# Substitutions in an antibody Fv against a DUF1540 protein

The target was a DUF1540 domain-containing protein from Lachnospiraceae: MATLSCDAKNCMHNDAPYCCISHICVGGTKAMTEAETCCDNFKEKGSMAMNSACGQSRPNPMVDIECKACHCVYNENYHCRAEAVNICGPSASVCDETRCATFQAK

The starting Fv, numbered sequentially along each chain, was: VH: EVKLVESGGGLVQPGGSLTLSCATSGFTFSDYGFYWVRQTPEKRLEWVAYISSNGKLKYYSDAVKGRFTISRDNAKNTLFLQMSRLKSEDTAVYYCARVQTDYIKYWGQGTSVTVSS VL: DVVMTQTPLSLPVSLGDQASISCRSSQSFVNKVLADNVHWYLQKPGQSPKLLIYKVSNRASGVPDRFSGSGSGTDFTLKISRVEAEDLGVYFCSQSFPDGRVTFGGGTKLEIK

Computed backbone of the complex, before any changes:
């Protein structure tokens, strides 16, 4: 579990700075830079499916984070052990326009 | 506009050497890893090699390990494949390919390598 | 070695038909986090391959919604709901691995009968 902050305002799960889902996966198995990572769970807001970012539930800042980026210092067996994680993608319209800003190569 | 342009292909005798280049533009080169992928005369796609964005990770297929060297010059936005001890089985069109996380988002146009007596 | 077995090798269709292409991996992922590293590429005649579907089911930019990908475990499928002439070419599935390996299926040639 880590504290998650996310600025991908166009994601259907975003309730800035919080994420409405309790589990995400960071992609990029060969990433050596944060640009090579992404939030696999990003989904662009759609007009037909949206009531509110988190429905009636309060968002939980503590999120379970799986991570494919095995070259990150915080990655332990595909789980993130960082205490806090920042996802960046303020102009993102697809998942590969997001990135893990906490990523540090070993 | 993302552009990947391979060059350096040609006709070469078995046992010879050849260096391929991939010139890139339209993106920050140092942010991304690259593959070399080849397409055989039978039209099969075969992964050849990978280099990470900072050049610290290099992986090679078993078919080319020990004979090919992937490298990059981040100052010139250029990817290279140095090929030695070429065999007829290395005859293919060689593509450079920009990796997005775990998949190829952009492919170059290809450069043809023919290894023949 | 992991092998992607792609079927059929040739798929003749009439315009407007539905098309379905299968890809089977010889190995399931040990860690399920990696299970969506299956992608599809289309090579139109005279062109280099281009990304069509990434991470099993995500359409690349500009890919029409008549293309859909699905699958899990070892079995993956690409469907085209209504084939158009611009869809002709060779389709390749691919699986990527953290140890650097990438495998491709043998290709499926979509052609008008």

All structures and binding outcomes described here are computed predictions, with no experimental measurements behind them.

## Heavy p.Leu57Asp

Heavy p.Leu57Asp, in CDR-H2, was predicted to weaken binding relative to the starting Fv, which served as the initial reference. The leucine had rested against target Met32 and His71, whereas aspartate hardly reached them. Heavy Tyr50 and Asp102 also lost their hydrogen bonds to the backbone of target Lys30 and Gly28, respectively. A short, charged side chain probably made a poor partner for a methionine and a histidine ring. Leucine was retained.

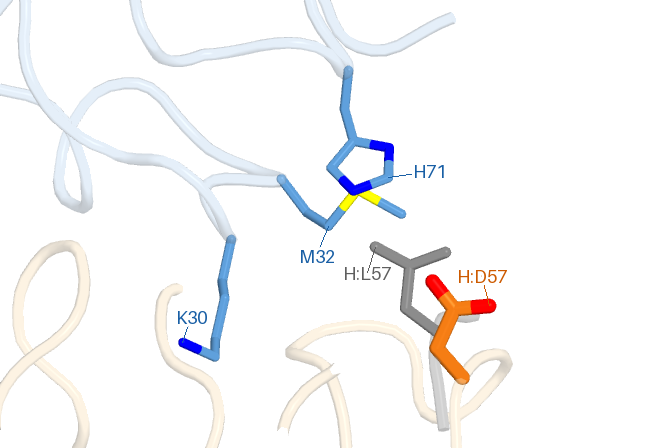
Heavy p.Leu57Asp, with the old side chain in gray, the new one in orange and target Lys30, Met32 and His71 in blue. In every panel, a dashed line is a polar contact in that particular model; the discussion ignores those that don't recur across predictions.

## Light p.Val33Gln

The CDR-L1 mutant light p.Val33Gln was expected to be a much weaker binder than the reference. Valine had lain against target Glu66, in a strand, and Lys68, in a loop. Although glutamine can hydrogen-bond to such residues, the mutant could not be placed reliably on the target and was set aside. The site may favor a compact group against the aliphatic portions of these charged side chains.

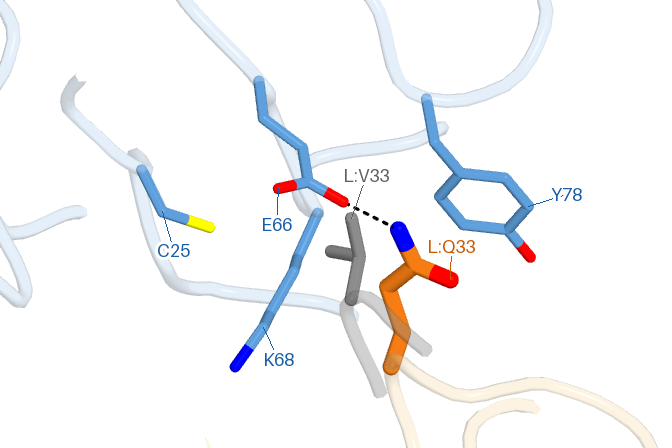
Light p.Val33Gln beside target Cys25, Glu66, Lys68 and Tyr78.

## Light p.Ser96Phe

For light p.Ser96Phe, in CDR-L3, the predicted effect was strongly negative. Serine had made only glancing contact with target Lys30, yet phenylalanine left the complex without a dependable structure. With so little direct contact to lose, crowding by the large ring was a plausible cause. The reference stayed unchanged.

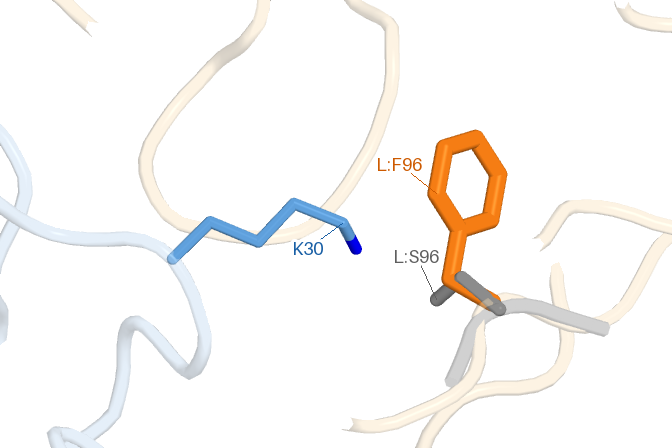
Light p.Ser96Phe, superimposed on the reference pose, near target Lys30.

## Heavy p.Tyr50Asn

In CDR-H2, heavy p.Tyr50Asn was predicted to be severely damaging. Tyrosine had both leaned against target Lys30 and hydrogen-bonded to its backbone. Asparagine is polar but much shorter, and probably could not replace the ring's broad surface. No trustworthy binding arrangement emerged, and the mutant was dropped.

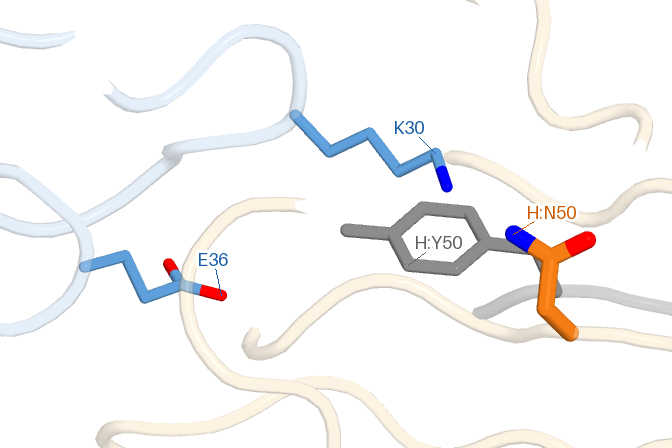
Heavy p.Tyr50Asn with target Lys30 and Glu36.

## Heavy p.Asp102His

Heavy p.Asp102His, in CDR-H3, was predicted to weaken binding greatly. Aspartate had fitted against target Gly28 and Thr29, hydrogen-bonding to the backbone of both and to the threonine side chain. The mutant's position on the target was unresolved. A bulkier, mostly neutral imidazole presumably could not reproduce the carboxylate's hold on this loop, and aspartate was kept.

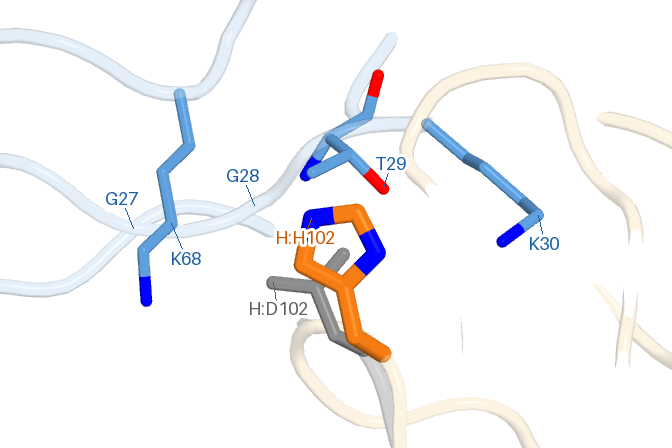
Heavy p.Asp102His, overlaid on the reference pose, with target Gly27, Gly28, Thr29, Lys30 and Lys68.

## Light p.Ser96Asp

For light p.Ser96Asp, in CDR-L3, the predicted effect was positive. Like serine, aspartate only grazed target Lys30 in this model. Nearby, however, heavy Asp102 gained a salt bridge to that lysine, while the backbone of light Phe97 lost its hydrogen bond to it. Added negative charge around the lysine may have explained the benefit, and the contrast with phenylalanine suggested that small size also mattered. This mutant became the reference.

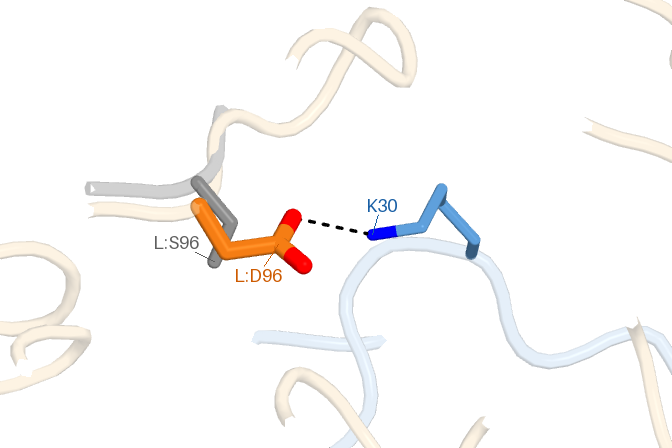
Light p.Ser96Asp next to target Lys30.

## Light p.Asn37Gln

The CDR-L1 mutant light p.Asn37Gln was expected to be a stronger binder. Asparagine had scarcely reached target Thr29 and Lys68, whereas glutamine lay against Lys68 and hydrogen-bonded to it. The extra methylene probably brought the same amide chemistry within range. Elsewhere, heavy Tyr50 gained a hydrogen bond to target Glu36, heavy Ser53 formed new ones with target Thr33 and Glu36, and heavy Asn54 lost its close contact with target Met32. The substitution joined light p.Ser96Asp in the reference.

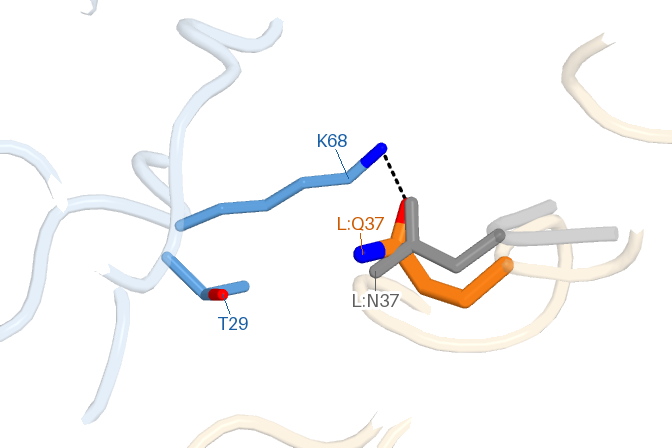
Light p.Asn37Gln with target Thr29 and Lys68.

## Light p.Gly100Ser

Light p.Gly100Ser, in CDR-L3, was predicted to be tolerated, with little net change. Serine made closer contact with target Lys30 than glycine had, and the backbone of light Phe97 regained its hydrogen bond to that lysine. Heavy Tyr59, however, no longer rested against it. These changes may have offset one another, and the substitution was not carried forward.

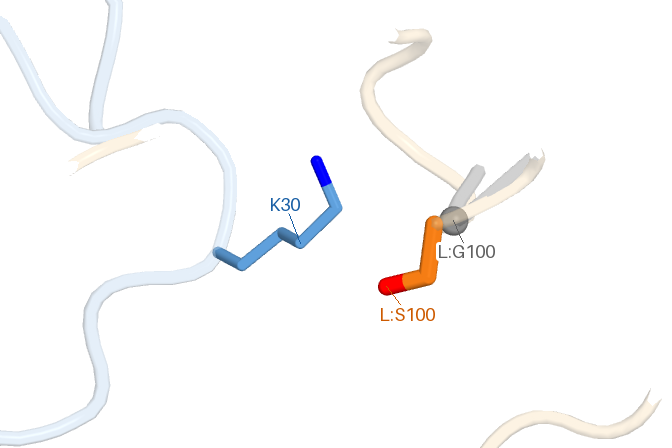
Light p.Gly100Ser beside target Lys30.

## Heavy p.Ser52Phe

The predicted effect of heavy p.Ser52Phe, in CDR-H2, was roughly neutral. Serine had contacted target Met32, and the ring extended this to target Lys30 and His71. Hydrogen bonds returned between heavy Asp102 and target Gly28, and between light Phe97 and target Lys30. Against this, heavy Tyr50 and Ser53 lost their recently gained hydrogen bonds, and heavy Asp102 came near the like charge of target Asp40. The larger surface apparently came at a cost to neighboring interactions, and serine was retained.

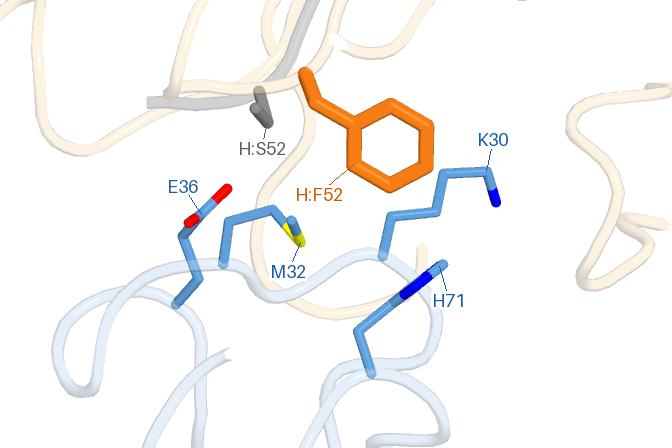
Heavy p.Ser52Phe among target Lys30, Met32, Glu36 and His71.

## Heavy p.Val99Glu

Heavy p.Val99Glu, in CDR-H3, was predicted to strengthen binding. Valine had made no consistent contact with the target, whereas glutamate formed a salt bridge with target Lys30. It also lay near the negative charge of target Glu36, and hydrogen bonds were lost from heavy Tyr50 to that residue and from heavy Gln100 to the backbone of target Asp96. A further acidic partner for the lysine seemingly outweighed these costs. The mutant became the reference.

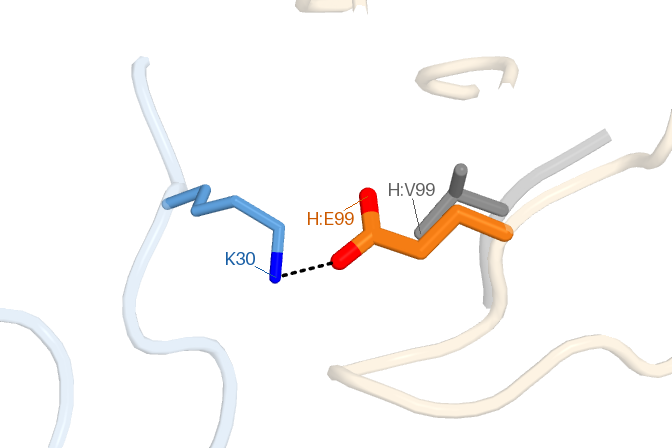
Heavy p.Val99Glu with target Lys30.

## Heavy p.Asp102Phe

The CDR-H3 substitution heavy p.Asp102Phe was predicted to be highly damaging. In the reference, aspartate lay along target Gly28 and Thr29, hydrogen-bonded to Thr29 and formed a salt bridge with target Lys30. A phenyl ring can supply neither polar interaction, and no reliable complex was obtained. Together with the histidine result, this suggested a need for a small, acidic side chain, and aspartate stayed.

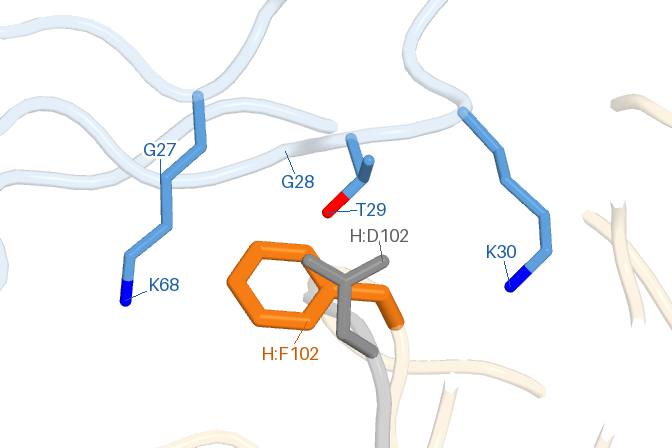
Heavy p.Asp102Phe beside target Gly27, Gly28, Thr29, Lys30 and Lys68.

## Heavy p.Lys56Met

With heavy p.Lys56Met, in CDR-H2, the Fv was expected to bind about as well as the reference. Lysine and methionine both merely brushed target Met32, and no other contacts changed. The position was probably too peripheral for a hydrophobic side chain to help, and the substitution was not adopted.

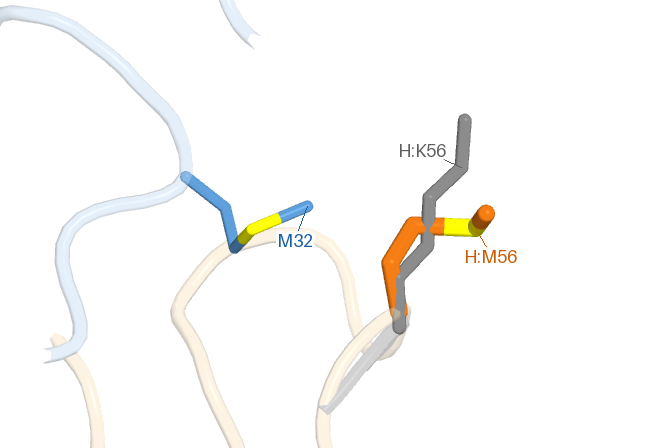
Heavy p.Lys56Met near target Met32.

## Heavy p.Asn54Asp

Heavy p.Asn54Asp, also in CDR-H2, was predicted to leave binding essentially unchanged. Asparagine had marginal contact with target Met32 and Thr33, and aspartate with Met32 alone. The new carboxylate found no positive partner, which suggested that acidity helped only where suitably placed. The reference was kept.

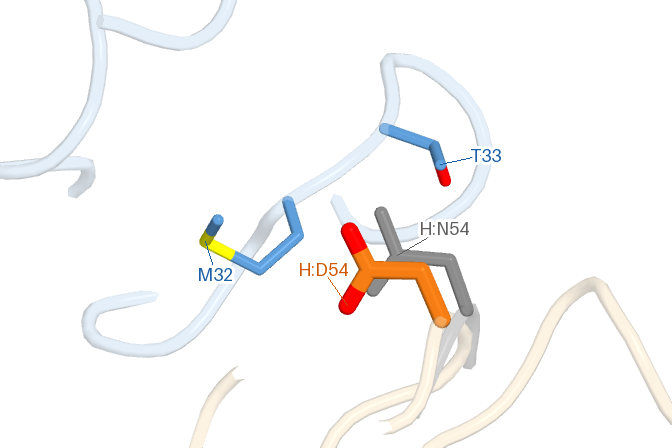
Heavy p.Asn54Asp with target Met32 and Thr33.

## Light p.Lys55Arg

In CDR-L2, light p.Lys55Arg was predicted to be tolerated without clear benefit. Arginine preserved the salt bridge to target Asp40, fitted more closely against it and added a hydrogen bond to its backbone. Like lysine, it sat near the positive charge of target Lys68. Meanwhile, light Asp96 lost a salt bridge to target Lys30 that it had by then formed in the reference. This loss may have cancelled the local gain, and lysine was retained.

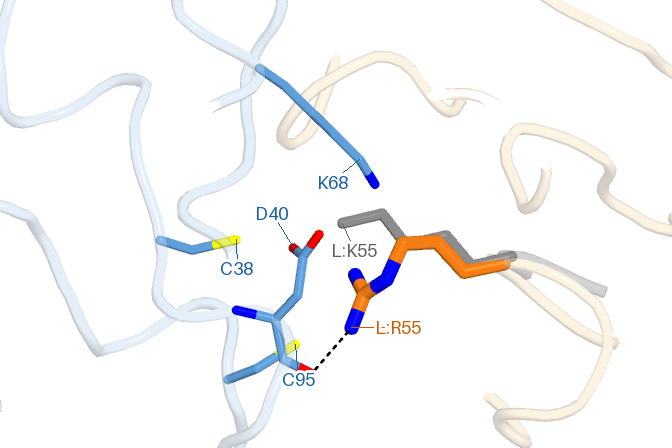
Light p.Lys55Arg among target Cys38, Asp40, Lys68 and Cys95.

## Heavy p.Tyr50Phe

For heavy p.Tyr50Phe, in CDR-H2, the predicted effect was negligible. Either ring lay against target Lys30, while heavy Glu99 exchanged its salt bridge with that lysine for simple close contact. The hydroxyl thus appeared dispensable in this background. Set beside the earlier asparagine mutant, the result pointed to the ring as the important feature. Tyrosine remained in the reference.

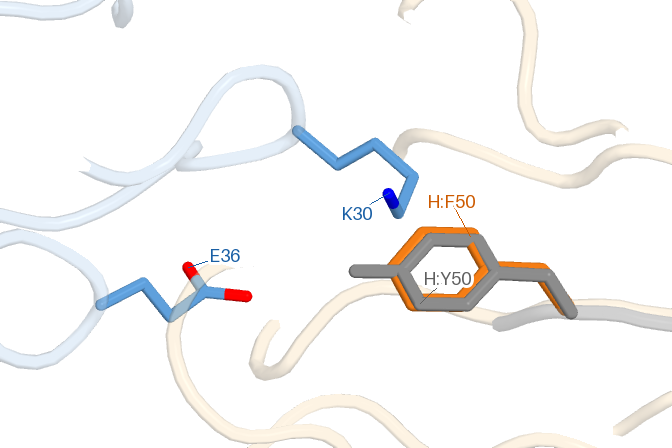
Heavy p.Tyr50Phe beside target Lys30 and Glu36.

## Heavy p.Leu57Tyr

The CDR-H2 mutant heavy p.Leu57Tyr was expected to be a binder of similar strength to the reference. Tyrosine preserved leucine's contact with target Met32 and His71, but not with target Lys30. Heavy Asn54 replaced heavy Ser52 against the methionine, and heavy Ser53 lost its hydrogen bond to target Thr33. At the lysine, heavy Tyr35 lost a hydrogen bond, light Phe97 gained one and heavy Glu99 made closer contact. Unlike aspartate, tyrosine probably offered enough nonpolar surface to stand in for leucine, but it was not carried forward.

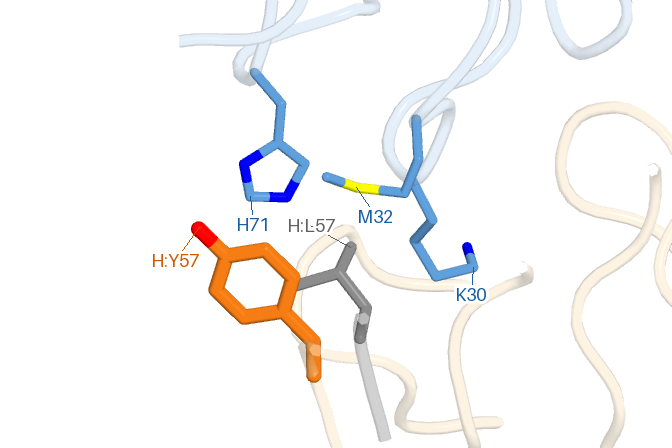
Heavy p.Leu57Tyr with target Lys30, Met32 and His71.

## Heavy p.Val99Glu with light p.Ser96Asp/p.Asn37Gln

The best design combined heavy p.Val99Glu with light p.Ser96Asp/p.Asn37Gln and was expected to be a much stronger binder than the starting Fv. Its interface was modelled with confidence.

Its sequence was: VH: EVKLVESGGGLVQPGGSLTLSCATSGFTFSDYGFYWVRQTPEKRLEWVAYISSNGKLKYYSDAVKGRFTISRDNAKNTLFLQMSRLKSEDTAVYYCAREQTDYIKYWGQGTSVTVSS VL: DVVMTQTPLSLPVSLGDQASISCRSSQSFVNKVLADQVHWYLQKPGQSPKLLIYKVSNRASGVPDRFSGSGSGTDFTLKISRVEAEDLGVYFCSQDFPDGRVTFGGGTKLEIK

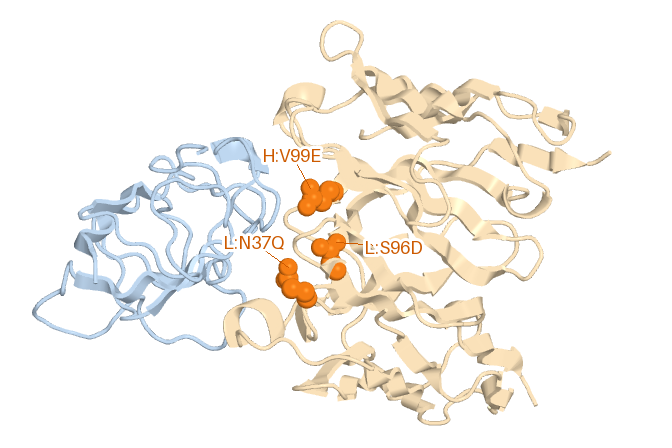
The whole final complex, with the target in pale blue, the binder in pale orange and the side chains that differ from the start as orange spheres.

The predictions favored surrounding target Lys30 with acidic and aromatic side chains. Heavy Glu99, heavy Asp102 and light Asp96 formed salt bridges with it in the final model, while heavy Tyr35, Tyr50 and Tyr59 lay against it. At target Lys68, they favored an amide long enough to hydrogen-bond from light position 37, alongside the salt bridge from light Asp36. Heavy Ser53 bonded to target Thr33 and Glu36, and heavy Tyr103 and Lys105 to target Asp96, but these binder positions were not varied.

Among the residues tried, the predictions favored aspartate at heavy 102, an aromatic ring at heavy 50, leucine or tyrosine at heavy 57 and compact valine at light 33. Either lysine or arginine served at light 55, opposite target Asp40. They disfavored rings at heavy 102 and light 96, short polar or charged residues at heavy 50 and 57, and glutamine at light 33. Added contact brought no clear predicted gain at heavy 52 or light 100. The predicted gains came from supplying the target's loop lysines with complementary charge or a hydrogen-bonding partner within reach.